# Mutating a nanobody against a bacterial Dabb family protein

The starting design is a 112-residue nanobody that sits on a largely helical patch of a bacterial Dabb family protein. Its CDR2 loop covers one end of the patch and CDR3 the other, with CDR1 and framework side chains also making contact.

Target sequence: MIKHIVFFKLSEDGMNQKDEIVNKLNNLKNEIDFIVDLEVGLNFAQEDRACDISLIVILNSKEDLEAYAVHDKHIPVVQFIKQYATESKVVDYEVK

Starting nanobody: EVQLVESGGGLVQAGGSLRLSCVASGISLEGQLLAWYRQPPGNERDWVATILNKATAYADSVKGRFTVSRDNAKNTLYLQMNSLEPEDTATYYCWDIDDNIWGQGTLVTVSS

Backbone model:
């Protein structure tokens, strides 16, 4: 199994859109049938290194991760987030 | 300086073909999530195709007619457009999604 983990920092305008971003991310589980599980979190901590939103996606394989990345339901969500995210960081790893 | 430069646009008759290129400088396209978008006159940018490694996806309106590919040795993303229709008239942009870098676009005009 694969865990795909993304952290986003948002612009000031993006903070006004945080609930919409969370809603679009959560809906991916309903739109992409090979997602095993998906979780979205809003950061509550106030510190310089903190990000604003976390995304955790669980997939069966590296091939499914690539299919997720290019998926026609995923791309509009990425396009929306890119308007508001100032930074994103990712870790992808296998769960044995 | 990091940039993406599209080329290969022009005027073409309906039913014709064009091959668009997007050449990157200052970054490597290898391993990147890359897309083609198009902006018809007076409209918003519409998604056309996406590629990551060998995985590809296409908008329904272009499936079977357009093919996205890349050549890592030339640091170039391609869009082969066949059976062009007047509705394909647009400015075509490449987008490096991971680095959030857009090209400046290349105009494709398909005449009837």
């Amino acid at each position: 199994m694969i865990k795909h983990i993304v952290f986003f920092k948002l612009s000031e305008d993006g903070m006004n859109q945080k609930d919409e971003i969370v809603n679009k991310l959560n809906n991916l589980k309903n739109e992409i049938d090979f997602i095993v599980d998906l979780e979205v979190g809003l950061n509550f901590a106030q510190e310089d290194r903190a990000c604003d939103i976390s995304l955790i996606v669980i997939l069966n394989s590296k091939e499914d991760l690539e299919a997720y990345a290019v998926h026609d339901k995923h791309i509009p969500v990425v396009q929306f987030i890119k308007q508001y995210a100032t930074e994103s960081k990712v870790v992808d790893y296998e769960v044995k | 300086e990091v940039q993406l430069v599209e080329s290969g646009g022009g005027l073409v008759q309906a039913g014709g073909s064009l091959r668009l290129s997007c050449v990157a400088s200052g970054i490597s396209l290898e391993g990147q999530l890359l897309a083609w978008y198009r902006q018809p006159p007076g409209n918003e940018r519409d998604w056309v195709a996406t590629i990551l490694n060998k995985a590809t996806a296409y908008a329904d309106s272009v499936k079977g007619r357009f093919t996205v590919s890349r050549d890592n040795a030339k640091n170039t993303l391609y869009l082969q457009m066949n059976s062009l229709e007047p509705e394909d008239t647009a400015t075509y942009y490449c987008w490096d999604i991971d680095d959030n870098i857009w090209g400046q676009g290349t105009l494709v005009t398909v005449s009837s």

None of these binders has been made or tested, so structures and binding effects alike are predictions. Numbering is sequential along each chain and follows no antibody scheme. Residues belong to the nanobody unless marked as the target's, and "the parent" is the best design so far.

## 1. L52→Y + N53→K

In CDR2, L52 and N53 both rest against target E66, and N53 hydrogen-bonds to it. Does binding get worse or better with L52→Y + N53→K?

Prediction: Better, most likely, and this mutant becomes the parent. Y52 spans target E66 and A69, while K53 keeps the contact without the hydrogen bond. K54 and D98 gain backbone hydrogen bonds to target E66 and K82, respectively. The ring may cover the helix better, but this pairing cannot assign the credit.

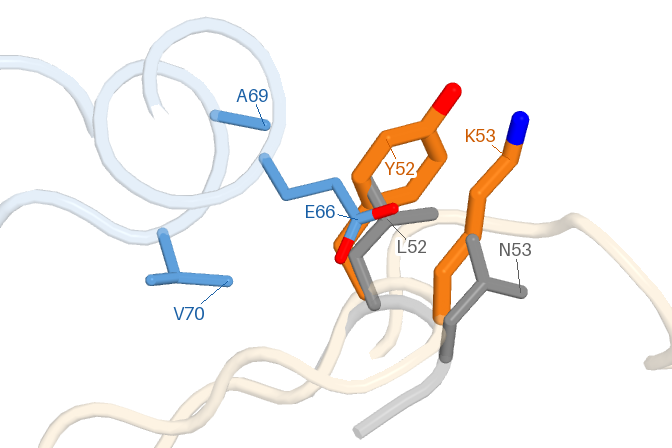
L52→Y + N53→K near target E66, A69 and V70, with old side chains gray, new ones orange and target residues blue. Here and below, any dashes link polar atoms that lie close in one sampled model; the discussion ignores those that don't recur across predictions.

## 2. T50→K

T50 in CDR2 lies against target V70 and I75. Would T50→K make the binder better?

Prediction: Probably not; it looks far worse. The mutant cannot be placed reliably on the target. A long, charged side chain presumably fits poorly against these hydrophobic residues.

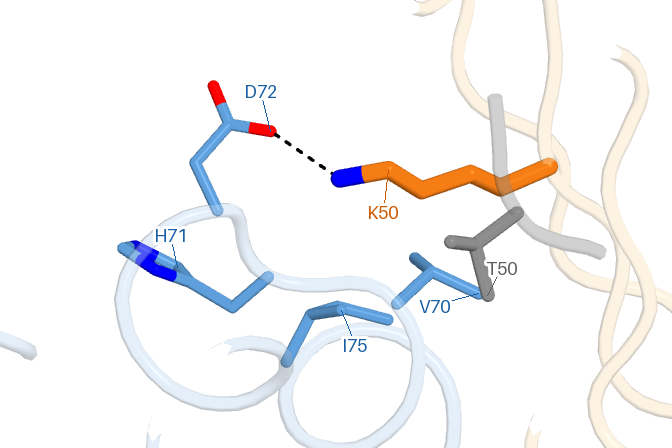
T50→K near target V70, H71, D72 and I75.

## 3. A55→V

A55 in CDR2 touches target E66 and V70. Would A55→V compromise the binder's hold?

Prediction: Yes, it likely would. V55 loses target V70 and K54 loses its backbone hydrogen bond, although K53 forms a salt bridge with target E66. The branched side chain may crowd the loop.

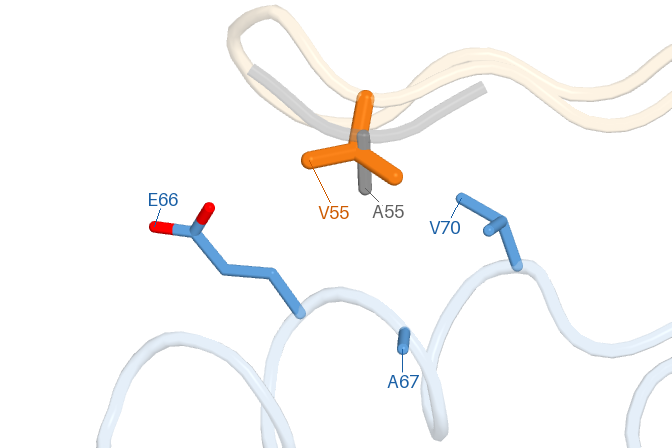
A55→V near target E66, A67 and V70.

## 4. Y52→L

Y52 covers target E66 and A69. Is the Y52→L mutant going to bind worse?

Prediction: Yes, far worse. Leucine reaches only target E66, and the K54 backbone bond disappears. Since K53 stays, this reversal isolates the tyrosine, whose broad ring probably helps seat the loop.

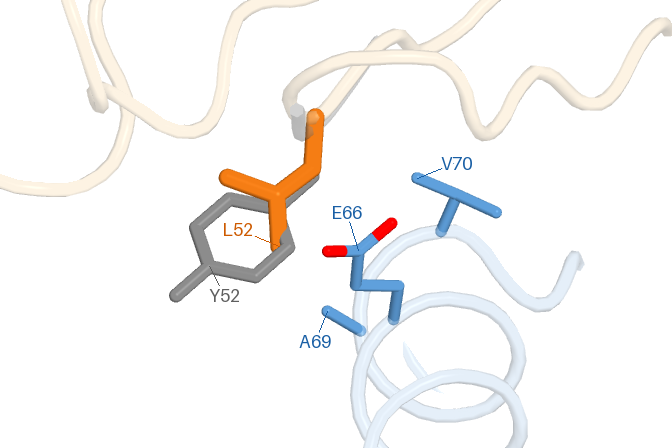
Y52→L near target E66, A69 and V70.

## 5. A57→S

A57 in CDR2 leans on target V70. Any binding benefit from A57→S?

Prediction: Yes, a benefit is expected, and S57 is carried forward. Serine keeps the contact and hydrogen-bonds to the backbone of target V70, while N100 gains a bond to the backbone of target K82. The hydroxyl seems to add an anchor with little extra bulk.

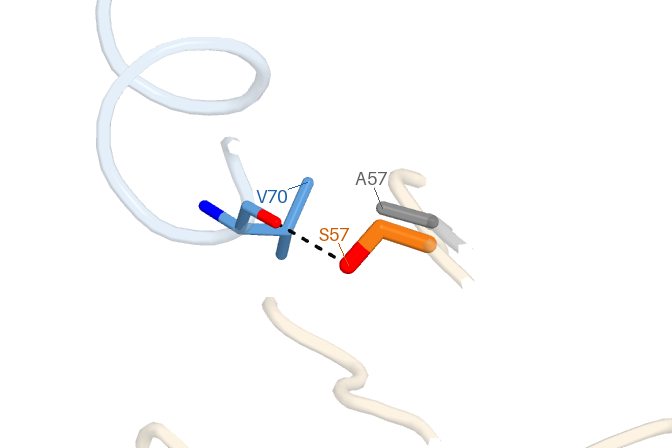
A57→S beside target V70.

## 6. A55→V

With S57 in place, A55 still touches target E66 and V70. Does binding get worse or better with A55→V now?

Prediction: Worse, most likely. Valine keeps both contacts, K53 forms a salt bridge with target E66, and W95 reaches target V78. These contacts do not explain the decline.

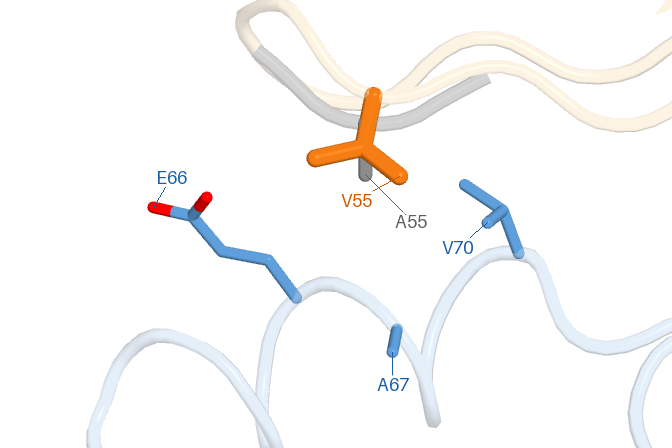
A55→V beside target E66, A67 and V70.

## 7. W95→Y

W95 in CDR3 lies across target Q79 and K82. Would W95→Y improve the binder?

Prediction: Probably not; it looks much worse. Tyrosine only grazes target Q79, and N100 loses its hold on target K82. The smaller ring probably cannot cover these long side chains as tryptophan does.

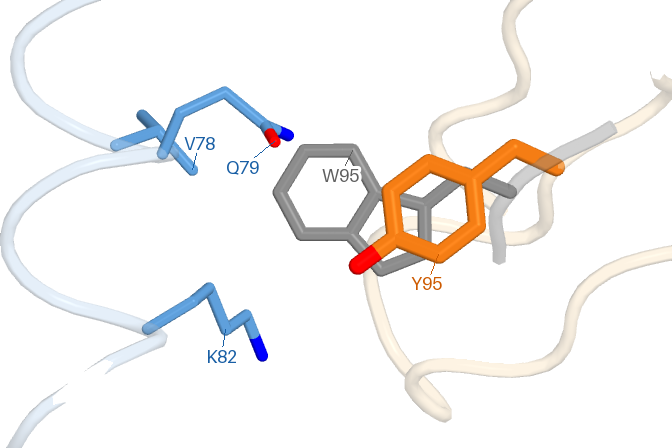
W95→Y near target V78, Q79 and K82.

## 8. T50→P

T50 sits against target V70 and I75. Would T50→P compromise the binder's hold?

Prediction: Unlikely; the hold would probably tighten, and P50 joins the parent. Proline touches the same residues, so the contacts alone give no reason. Its compact, nonpolar ring may suit the hydrophobic patch or stiffen the start of CDR2.

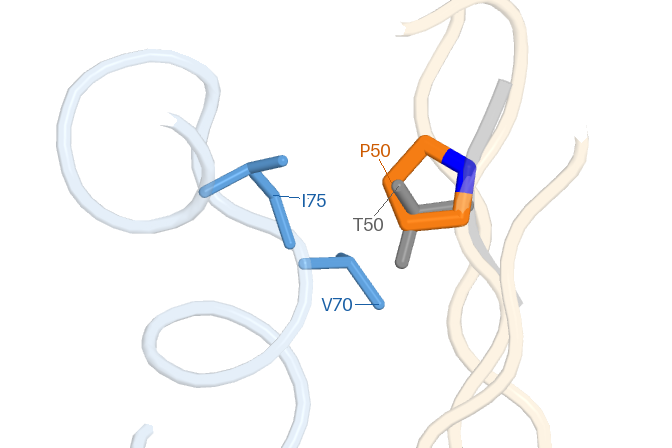
T50→P near target V70 and I75.

## 9. K53→R

K53 rests on target E66. Is the K53→R mutant going to bind worse?

Prediction: No, about equally, so the parent stays. Arginine makes the same contact, and one long, positive side chain apparently serves as well as the other.

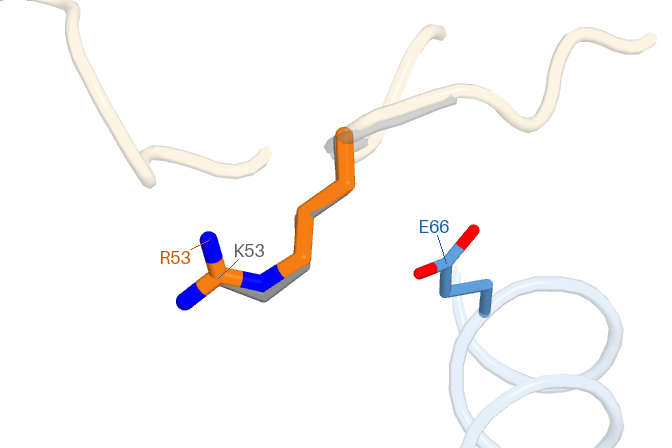
K53→R beside target E66.

## 10. W95→Y

In the parent carrying P50, W95 still covers target Q79 and K82. Any binding benefit from W95→Y here?

Prediction: None; it is an expected liability. Tyrosine now just brushes target K82, again suggesting that it offers too little surface.

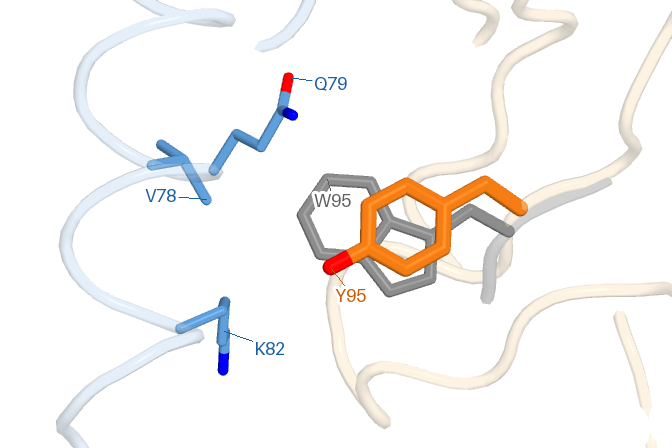
W95→Y beside target V78, Q79 and K82.

## 11. P50→T + Y52→L

P50 meets target V70 and I75, and Y52 meets target E66 and A69. Does binding get worse or better with P50→T + Y52→L?

Prediction: Far worse, most likely. T50 keeps the proline's contacts and K53 gains a salt bridge with target E66, but L52 loses target A69. The result agrees with the earlier single mutations at both positions.

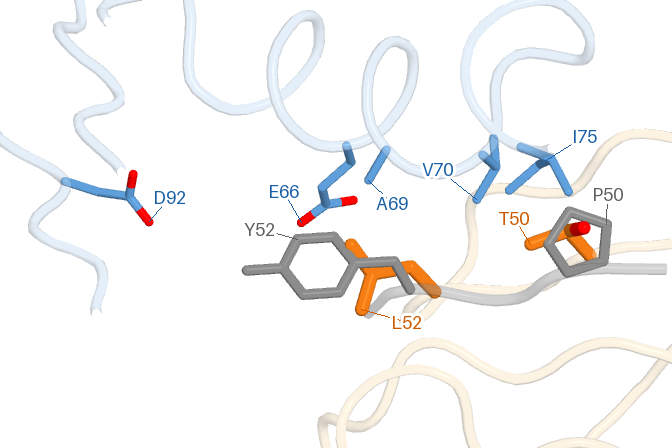
P50→T + Y52→L near target E66, A69, V70 and I75.

## 12. K54→R

K54 in CDR2 has only a glancing contact with target E66. Would K54→R make the binder better?

Prediction: Probably not; it looks unchanged, and K54 stays. Arginine is just as marginal, probably because this side chain lies at the rim of the interface.

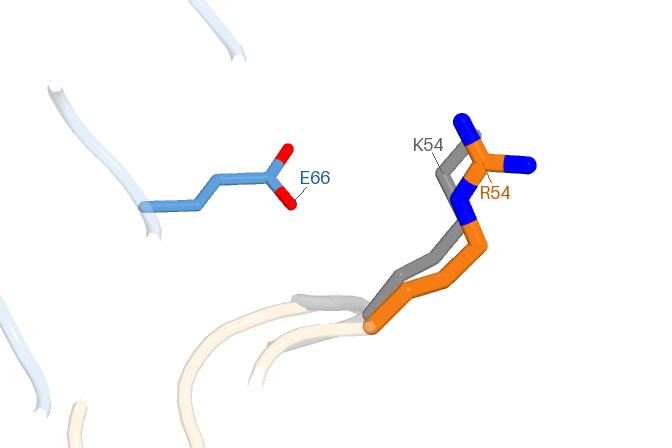
K54→R beside target E66.

## 13. A55→V + I97→V

A55 touches target E66 and V70, while I97 in CDR3 hydrogen-bonds through its backbone to target K82. Would A55→V + I97→V weaken the binder's hold?

Prediction: Yes, it likely would. V97 keeps the backbone bond and K53 gains a salt bridge with target E66, but V55 loses target V70. Earlier mutants make V55 the likelier cause, though V97 is not tried alone.

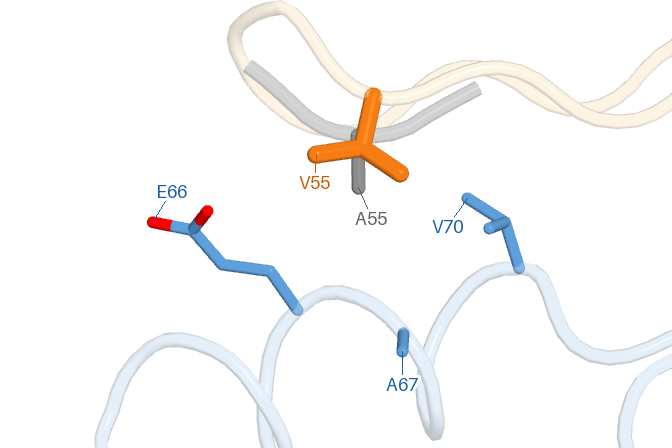
A55→V with target E66, A67 and V70.

## 14. Y52→I + N100→S

Y52 covers target E66 and A69, while N100 in CDR3 lies against target K82 and bonds to its backbone. Is the Y52→I + N100→S mutant going to bind worse?

Prediction: Yes, worse. I52 trades target A69 for target V70, which A55 no longer touches. S100 hydrogen-bonds to target K82 without packing against it, and D98 loses its backbone bond. K53 gains a salt bridge with target E66, but both loops lose contacts, so either mutation could be responsible.

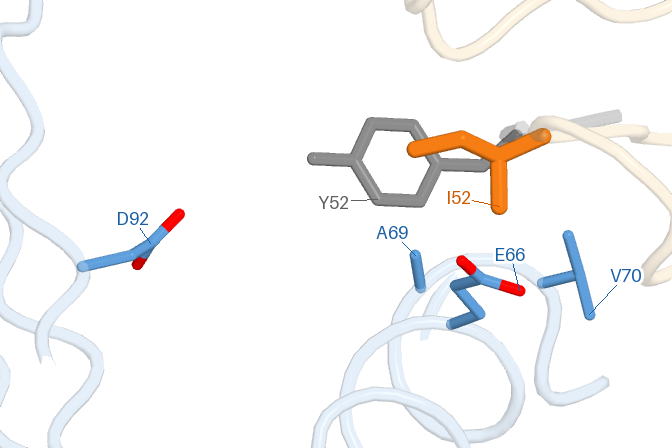
Y52→I near target E66, A69, V70 and D92.

## 15. Y52→H + S57→I

Y52 lies over target E66 and A69, and S57 touches target V70 and bonds to its backbone. Any binding benefit from Y52→H + S57→I?

Prediction: None; it is expected to be a large liability. H52 hydrogen-bonds to target E66, but the packing at positions 52 and 53 is lost. I57 touches target V70, H71 and D72, yet lacks the hydroxyl for serine's bond. Both losses may contribute.

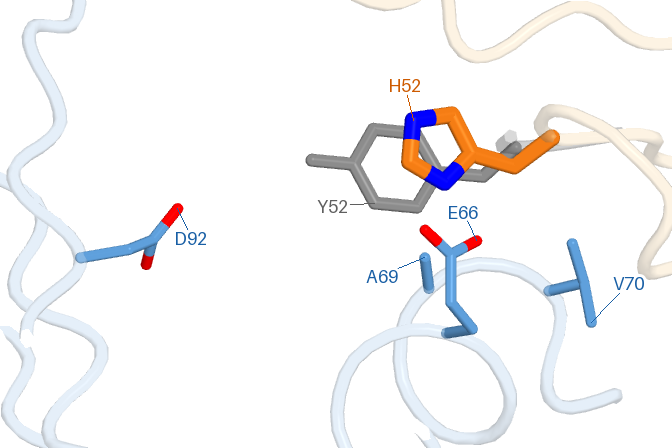
Y52→H near target E66, A69, V70 and D92.

## 16. Y52→N

The ring of Y52 rests on target E66 and A69. Does binding get worse or better with Y52→N?

Prediction: Worse, most likely. Asparagine touches both residues and hydrogen-bonds to target E66, while K53 swaps its packing there for a backbone bond. Added polar contacts apparently cannot replace a broad aromatic face.

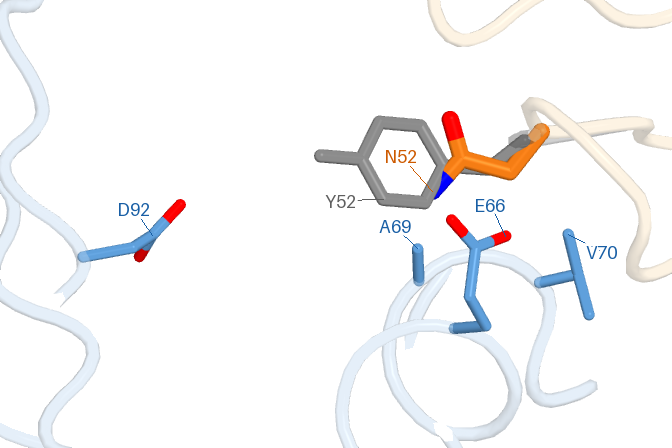
Y52→N near target E66, A69, V70 and D92.

## 17. L33→W

L33 in CDR1 touches target A69. Would L33→W make the binder better?

Prediction: Probably not; it looks unchanged, so L33 stays. Tryptophan keeps that contact, bonds to the backbone of target A69 and reaches target H74, I75 and V78. D98, however, loses its backbone bond to target K82, which may offset the gains.

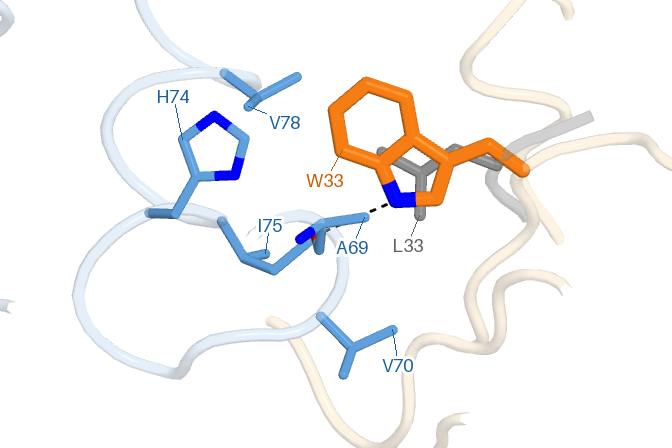
L33→W near target A69, H74, I75 and V78.

## 18. W95→Q

W95 spreads over target Q79 and K82. Would W95→Q compromise the binder's hold?

Prediction: Yes, that is likely. Glutamine hydrogen-bonds to target Q79 but gives up the packing on both residues, which seems to matter more.

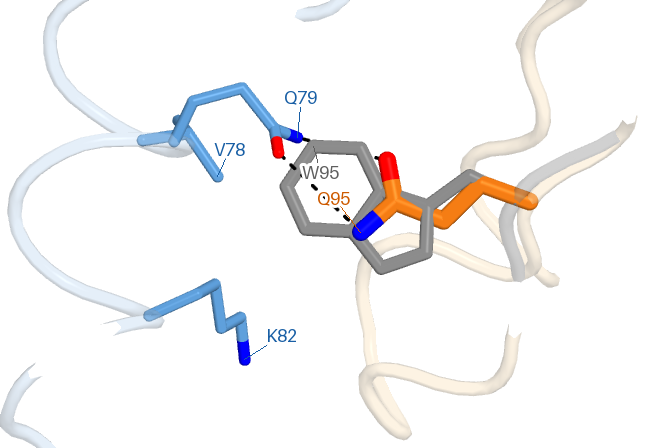
W95→Q near target V78, Q79 and K82.

## The best design

Mutant 8, carrying T50→P + L52→Y + N53→K + A57→S, is the best overall. Its interface is modelled with confidence, and it is predicted to bind far better than the starting design.

Final nanobody: EVQLVESGGGLVQAGGSLRLSCVASGISLEGQLLAWYRQPPGNERDWVAPIYKKATSYADSVKGRFTVSRDNAKNTLYLQMNSLEPEDTATYYCWDIDDNIWGQGTLVTVSS

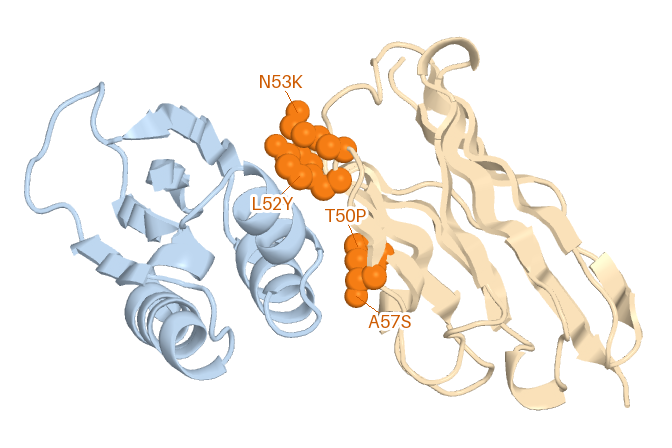
The final complex, with the target pale blue, the binder pale orange and side chains that differ from the start as orange spheres.

## What does this target want from a binder?

In CDR2, the predictions favor a broad aromatic ring among compact neighbors. Y52 covers target E66 and A69, P50 fits against target V70 and I75, A55 stays small, and S57 offers a hydroxyl to the backbone of target V70. Lysine and arginine do about equally well at positions 53 and 54.

In CDR3, they favor the large W95 across target Q79 and K82, with N100 and the backbones of I97 and D98 hydrogen-bonding to that lysine. Position 33 in CDR1 accepts leucine or tryptophan. Framework Y37 meets target Q79 and W47 meets target D72 and I75, but neither position is varied.

The predictions argue against lysine at 50, valine at 55 and smaller replacements for Y52 or W95. An extra polar contact is no guarantee of improvement: every mutant that gains the salt bridge between K53 and target E66 is predicted to bind worse than its parent.